The target was an HK97 gp10 family phage protein from Bacillota.

Target sequence: MFDGLDEWEKELMDVIQTDFPREFERLVIDLASELHEQVTGRTPVDTSNLQTNWKIGKIVKKGRDYYIQVFNNTEYAEHVEFGHRKKNSEEIVPGAHMMEISLAVLDARLPIYLQDWLSVFLDEHF

Starting minibinder sequence: QYWIRIKFPADIFEYLLILAIAKIEGNPELLKSLKERAEEIKEKFSKNEGRKNFYKFLLKLIED

This is the structural model for those sequences.
Amino acid sequence: MFDGLDEWEKELMDVIQTDFPREFERLVIDLASELHEQVTGRTPVDTSNLQTNWKIGKIVKKGRDYYIQVFNNTEYAEHVEFGHRKKNSEEIVPGAHMMEISLAVLDARLPIYLQDWLSVFLDEHF
Amino acid sequence: QYWIRIKFPADIFEYLLILAIAKIEGNPELLKSLKERAEEIKEKFSKNEGRKNFYKFLLKLIED
């Protein structure tokens, strides 16, 4: 509990400058890990090389923005995601959309994850 | 290579944390200052179609 406005402001600034960056990086990694798990689970099993090759990159900071990638190095990742024409055929194989669906699920869950993260952060630092 | 890059604007999350603390502590002077900045955040988030559900959560927190 704060005593006076100046002391409260000092405590807030200390938390923002020292604790928030560490805990926010953990949030970023946790969200990327959730995306990685979701996209792996939705990748067609008959493409096991593709399914086992989803990776999480390192955090990159640019100003106040944090970036992280989830990526796959296999040659056919985009074809499986978006669809493609079969070789020597006019048949179109529809896309699996494993990344698109996983991103939509993450977006739908994001408010709950953020509420939980904020609650835990407040409990641990105030 | 196929990738998706997720962007996390830390300044907006810092603002959300400070706003939540101000609401919990009942600090009306801090809440007033943060609401004046809220117009910038509403505008930035209202243009982000990819974060529609997060934007709705943010609006509820700011307007309360």
């Amino acid at each position: 509990m704060f005593d006076g406005l100046d002391e409260w402001e000092k405590e807030l600034m200390d938390v923002i400058q020292t604790d928030f960056p560490r805990e926010f990086e953990r949030l970023v990694i946790d969200l990327a890990s959730e995306l990685h798990e979701q996209v792996t689970g939705r990748t067609p099993v008959d493409t096991s090389n593709l399914q086992t090759n989803w990776k999480i990159g390192k955090i990159v900071k640019k100003g106040r923005d944090y970036y992280i990638q989830v990526f796959n190095n296999t040659e056919y990742a985009e074809h499986v995601e978006f669809g493609h024409r079969k070789k020597n055929s006019e048949e179109i194989v529809p896309g699996a959309h494993m990344m698109e669906i996983s991103l939509a699920v993450l977006d739908a869950r994001l408010p709950i994850y953020l509420q939980d993260w904020l609650s835990v952060f407040l409990d641990e630092h105030f | 290579q196929y990738w998706i890059r997720i962007k996390f604007p830390a300044d907006i999350f810092e603002y959300l944390l400070i706003l939540a603390i101000a609401k919990i502590e009942g600090n009306p002077e801090l809440l007033k200052s943060l609401k004046e900045r809220a117009e910038e955040i509403k505008e930035k988030f209202s243009k982000n179609e990819g974060r529609k559900n997060f934007y709705k959560f943010l609006l509820k927190l700011i307007e309360d």

All structures and outcomes described here came from computational prediction, and none was measured in an experiment.

The first mutant carried W3G, in the binder's strand, where Trp3 had rested against target Phe71. When binding was assessed, it was predicted to bind more strongly than the starting design, and it became the running best. Gly3 only grazed the target, while binder Gln1 now lay against target Phe71. Removing the bulky ring may have let the end of the strand settle.

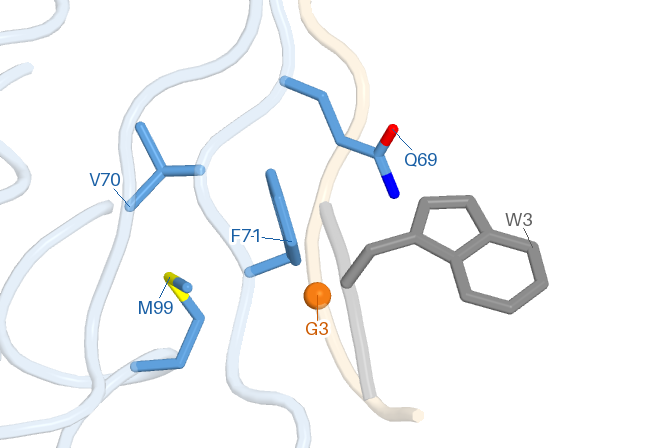
W3G near target Val70, Phe71 and Met99, with the old side chain gray, the new one orange and target residues blue. Only one of the repeated predictions is pictured each time, with dashes for its possible hydrogen bonds; the discussion ignores those that don't recur across predictions.

I21F changed a residue in the binder's first helix that touched target Trp8, Leu122 and Phe126. Once it was introduced, predicted binding was neither tighter nor weaker, so Ile21 stayed. The ring also reached target Leu12, but this greasy patch seemed equally satisfied by either hydrophobic residue.

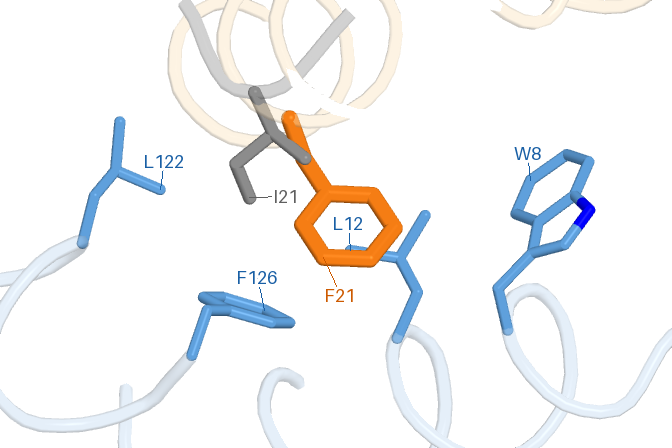
I21F among target Trp8, Leu12, Leu122 and Phe126.

In I6L+E25K, binder Ile6 had shared a backbone hydrogen bond with target Ile68, and binder Glu25 had touched target Trp8. The mutant brought no predicted gain or loss and was set aside. Leu6 kept the bond and packed against target Leu35 and Ile68. Lys25 still touched target Trp8, a contact that probably depended little on charge.

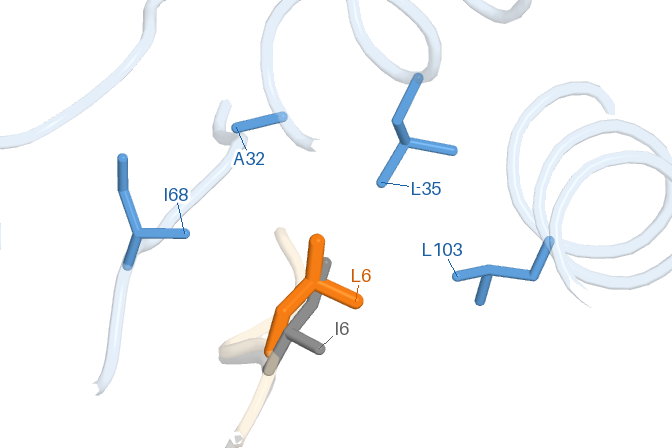
I6L beside target Leu35 and Ile68.

I4V+A10L altered two binder residues that hydrogen-bonded to the target's backbone. Ile4 also touched target Met99 and Leu103, and Ala10 touched target Phe24, Arg64 and Tyr66. The mutant was predicted to bind about as strongly as the running best and was not kept. Val4 preserved its contacts and Leu10 added target Phe20, so both sites apparently tolerated some change in size.

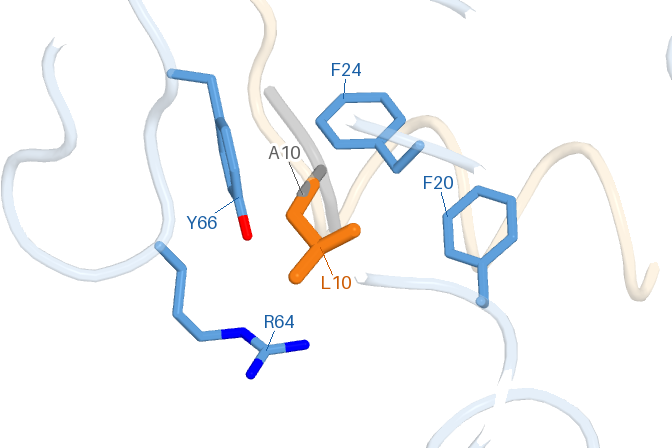
A10L among target Phe20, Phe24, Arg64 and Tyr66.

Y2R+L30A replaced binder Tyr2, which lay against target Trp54, Ala77, Glu78, Glu81, Phe82 and Met99, and binder Leu30, which touched target Trp8. With these substitutions, the design became a weaker predicted binder and was discarded. Arg2 kept the same neighbours and formed a salt bridge with target Glu81, while Ala30 still reached target Trp8. Partly burying a charge, or shrinking the leucine, may have cost more than the bridge supplied.

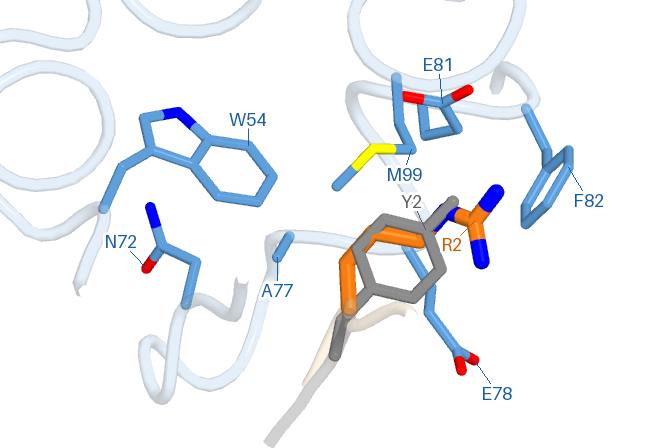
Y2R beside target Trp54, Glu81 and Phe82.

G3K+E25K put lysines at binder Gly3, which hardly met the target, and binder Glu25, beside target Trp8. The mutant offered no predicted gain or loss, and the running best stood. Lys3 lay against target Phe71 and Lys25 against target Trp8. Position 3 therefore seemed able to take a flexible side chain, though not to need one.

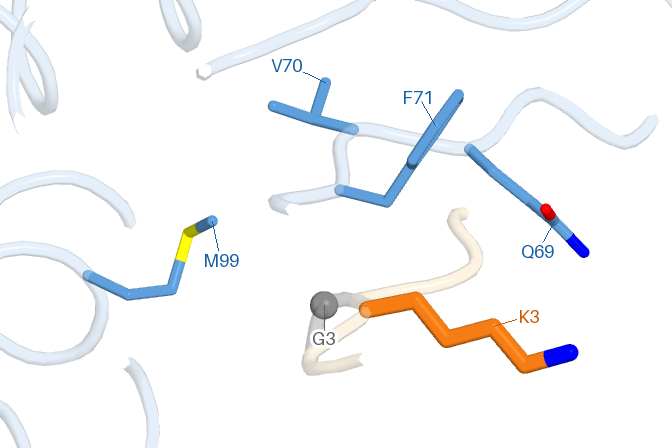
G3K near target Gln69, Val70 and Phe71.

In I24R+N53G, binder Ile24 had only brushed target Leu122, while binder Asn53 had hydrogen-bonded to target Asp107 and touched target Pro111. The mutant was predicted to bind far more strongly and became the running best. Arg24 packed against target Leu122 and formed a salt bridge with target Asp123, and Gly53 bonded to target Asp107 through its backbone. Arginine's long stem and charged tip suit a greasy patch bordered by an acid, and glycine may have eased the third helix's approach. Neither substitution was tested alone.

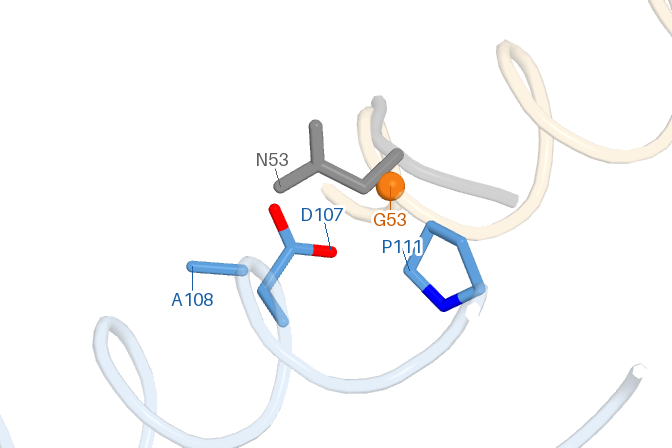
N53G beside target Asp107, Ala108 and Pro111.

K7N+F13L replaced binder Lys7, salt-bridged to target Asp65, and binder Phe13, nestled among target Phe20, Phe24, Leu27 and Leu114. Once they were introduced, predicted binding became much weaker, and the mutant was rejected. Asn7 lost the bridge, and Leu13 gained target Leu118 but lost target Leu27 and Leu114. Binder Arg24 also let go of the target. Lost charge pairing and a less well filled pocket could both have contributed.

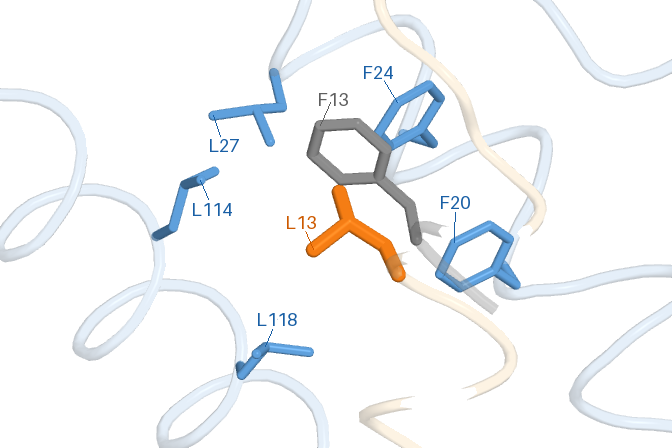
F13L among target Phe20, Phe24, Leu27, Leu114 and Leu118.

Y2V+I6L revisited binder Tyr2, in its broad site around target Trp54, and binder Ile6, paired with target Ile68. This mutant was a keeper, predicted to bind better, and became the running best. Val2 gave up target Phe82 and Met99 but retained its backbone bond to target Asn72, and Leu6 packed against target Ile68. Binder Gln1 gained a hydrogen bond to target Glu78, and binder Arg51 a salt bridge to target Asp107. Since I6L had appeared in a neutral pair, strand-favoring valine was the likelier contributor, though this was not isolated.

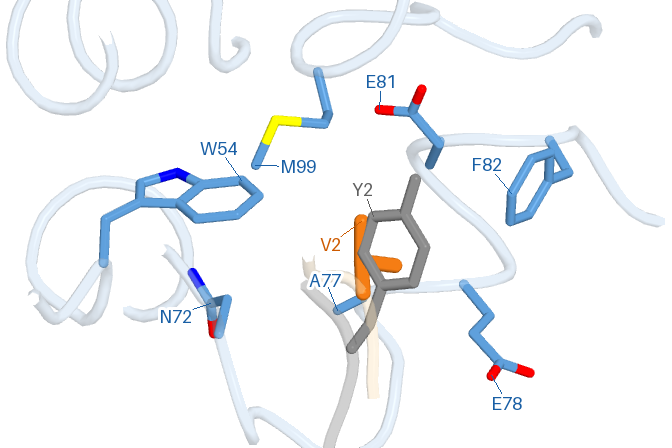
Y2V beside target Trp54, Ala77, Glu78 and Glu81.

I4V+E25K changed binder Ile4, against target Met99 and Leu103, and binder Glu25, against target Trp8. The mutant was expected to bind about as strongly as the running best and was not adopted. Val4 held the same contacts, and Lys25 additionally reached target Phe126. Both positions again appeared permissive.

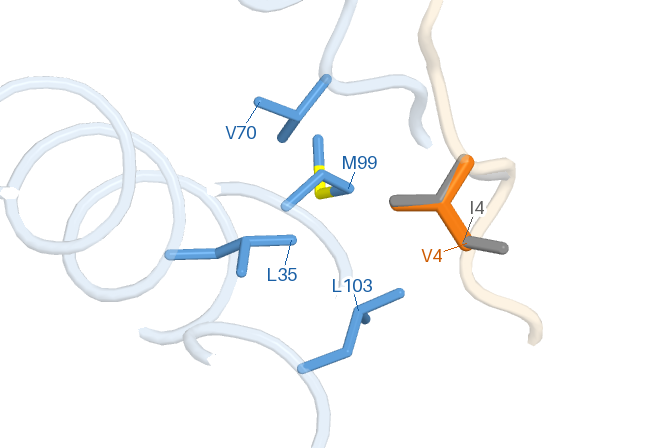
I4V near target Val70, Met99 and Leu103.

In R5E+R37T, binder Arg5 had lain across target Tyr67 and Gln69, whereas binder Arg37 had no lasting target contact. The substitutions made a weaker predicted binder, which was discarded. Glu5 kept both neighbours and Thr37 stayed clear of the target, but contacts slipped elsewhere, including binder Gln1's hydrogen bond to target Asn73. Arginine may have suited the tyrosine ring better, although an effect of Thr37 on the binder's fold was also possible.

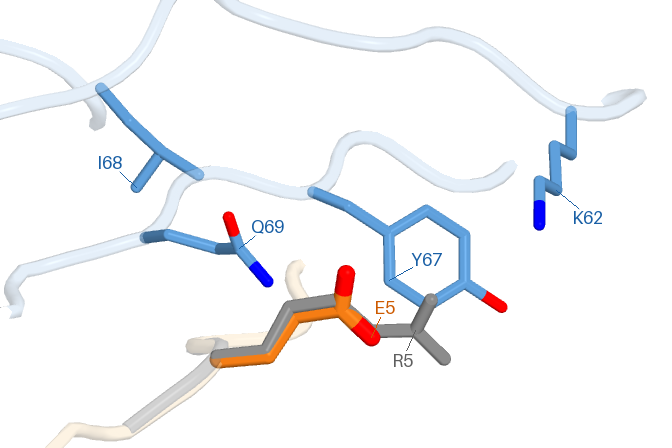
R5E near target Lys62, Tyr67 and Gln69.

L34Y altered a residue in the binder's second helix that made no persistent target contact. The mutant was one to drop, predicted to bind far worse. Tyr34 also stayed off the target, and binder Phe54 lost touch with target Leu31. The contacts explained little of so large a loss, but the bigger ring may have disturbed the binder's own packing.

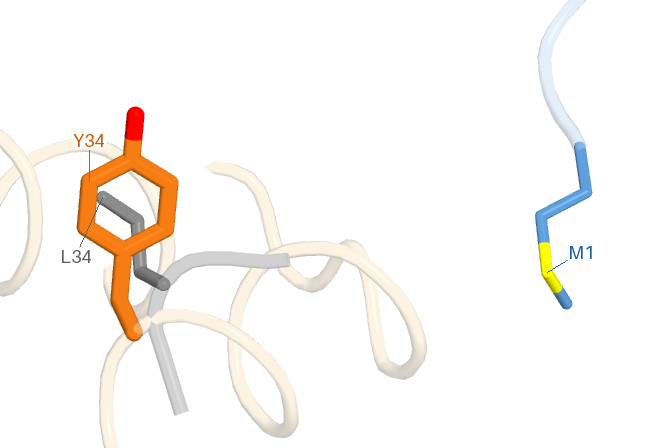
L34Y, shown with target Met1.

V2P+R5E replaced binder Val2, against target Trp54, Ala77, Glu78 and Glu81, and binder Arg5, against target Tyr67 and Gln69. Binding was computed to be weaker than for the running best, which stayed. Pro2 kept the backbone bond to target Asn72 but lost target Trp54 and Glu81, while Glu5 retained its neighbours. Proline generally fits strands poorly, yet R5E had now appeared in two weaker mutants, so either could have been responsible.

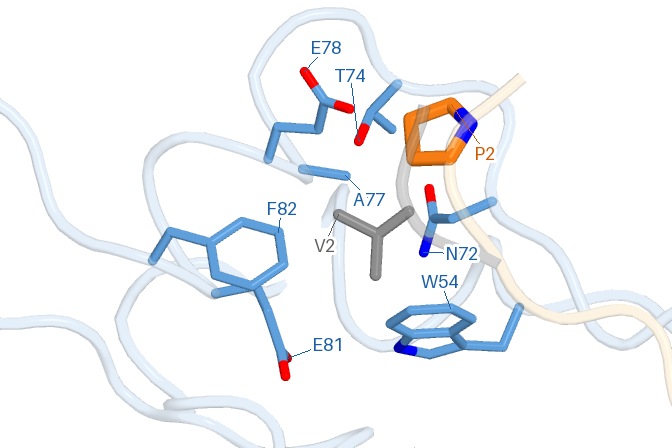
V2P near target Trp54, Asn72, Ala77 and Glu78.

In P9F+K60R, binder Pro9 had only skimmed target Phe24, Arg64 and Asp65, and binder Lys60 had skimmed target Gln115. With both introduced, the design became a much weaker predicted binder and was rejected. Phe9 lay against target Asp65, Arg60 scarcely reached target Pro111, and binder Ala10 stopped packing against target Arg64. A large nonpolar ring was plausibly a poor partner for this charged edge, though K60R could not be excluded.

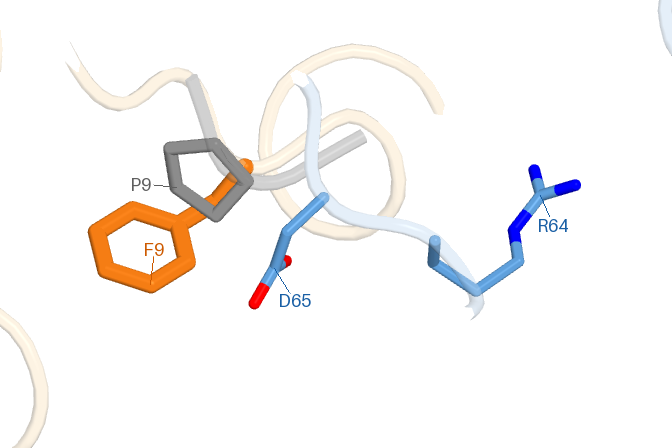
P9F beside target Arg64 and Asp65.

P9N+G50L changed the same lightly engaged Pro9 together with binder Gly50, a loop residue without a stable target contact. The mutant earned its place as the running best, with better predicted binding. Asn9 hydrogen-bonded to target Asp65, and Leu50 packed against target Leu106 and Asp107. Binder Asp11 also gained a salt bridge to target Arg64, and binder Phe13 reached target Trp117. A polar partner for the acid and new hydrophobic contact from the loop may both have helped.

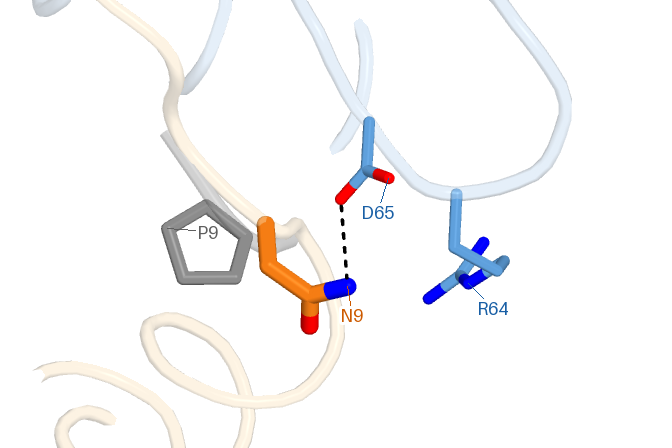
P9N beside target Arg64 and Asp65.

A10L+E14I replaced binder Ala10, against target Phe24, Arg64 and Tyr66, and binder Glu14, which touched target Ile16 and Phe20 and formed a salt bridge with target Arg64. The mutant was predicted to bind about as strongly as the running best and was not retained. Leu10 gained target Phe20 and Pro21 but lost target Tyr66, and Ile14 kept the packing without the bridge. Added hydrophobic contact may have offset the lost charge pair.

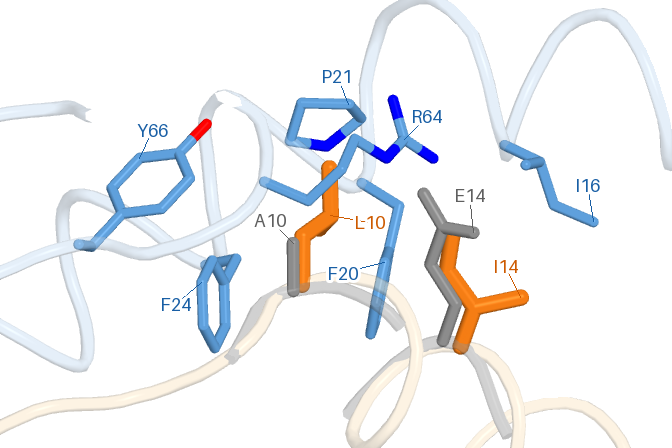
A10L+E14I among target Ile16, Phe20, Pro21, Phe24 and Arg64.

In E25S+R51N, binder Glu25 had touched target Trp8 and Phe126, while binder Arg51 by now only grazed target Asp107. Once these were introduced, modelled binding was neither tighter nor weaker, and the running best remained. Ser25 touched only target Trp8, and Asn51 still hardly met the target. Neither original side chain seemed essential.

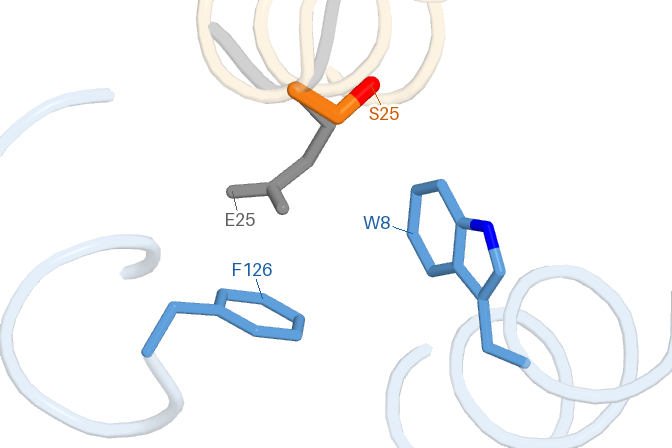
E25S near target Trp8 and Phe126.

The best design overall carried Y2V+W3G+I6L+P9N+I24R+G50L+N53G. It was predicted to bind far more strongly than the starting design, with a confidently modelled interface.

Final sequence: QVGIRLKFNADIFEYLLILAIAKREGNPELLKSLKERAEEIKEKFSKNELRKGFYKFLLKLIED

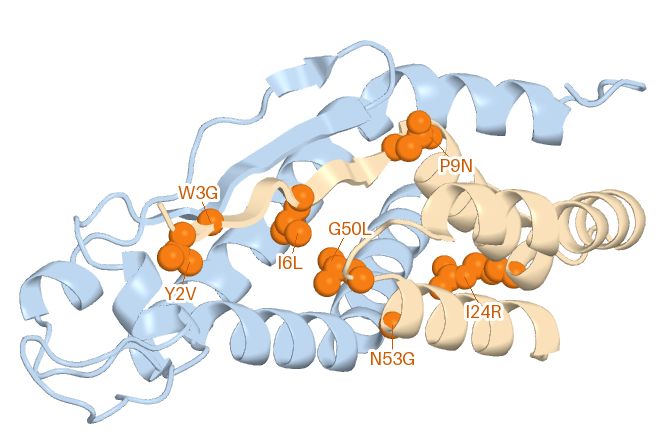
The final complex, with the target pale blue, the binder pale orange and the side chains that differ from the start as orange spheres.

The predictions favored a binder strand paired backbone to backbone with target Tyr66, Ile68, Val70 and Asn72. Along it, the preferred design had valine at position 2, no bulky ring at 3, aliphatic residues at 4 and 6, and Arg5 across target Tyr67. Binder Phe8, Phe13, Leu17, Ile21 and Phe57 covered the hydrophobic faces of the target's helices, although only 13 and 21 were varied.

Around that core, the favored side chains complemented the target's charges: binder Lys7 and Asn9 met target Asp65, binder Asp11 and Glu14 met target Arg64, and binder Arg24 met target Asp123. Binder Leu50 and Gly53 fitted beside target Leu106 and Asp107. Extra bulk at binder positions 10 and 21, or a different residue at 25, brought no predicted benefit.

The predictions argued most directly against tyrosine at binder position 34, away from the interface. On evidence from paired substitutions only, they also disfavored arginine or proline at 2, glutamate at 5, phenylalanine at 9, and giving up Lys7 and Phe13 together.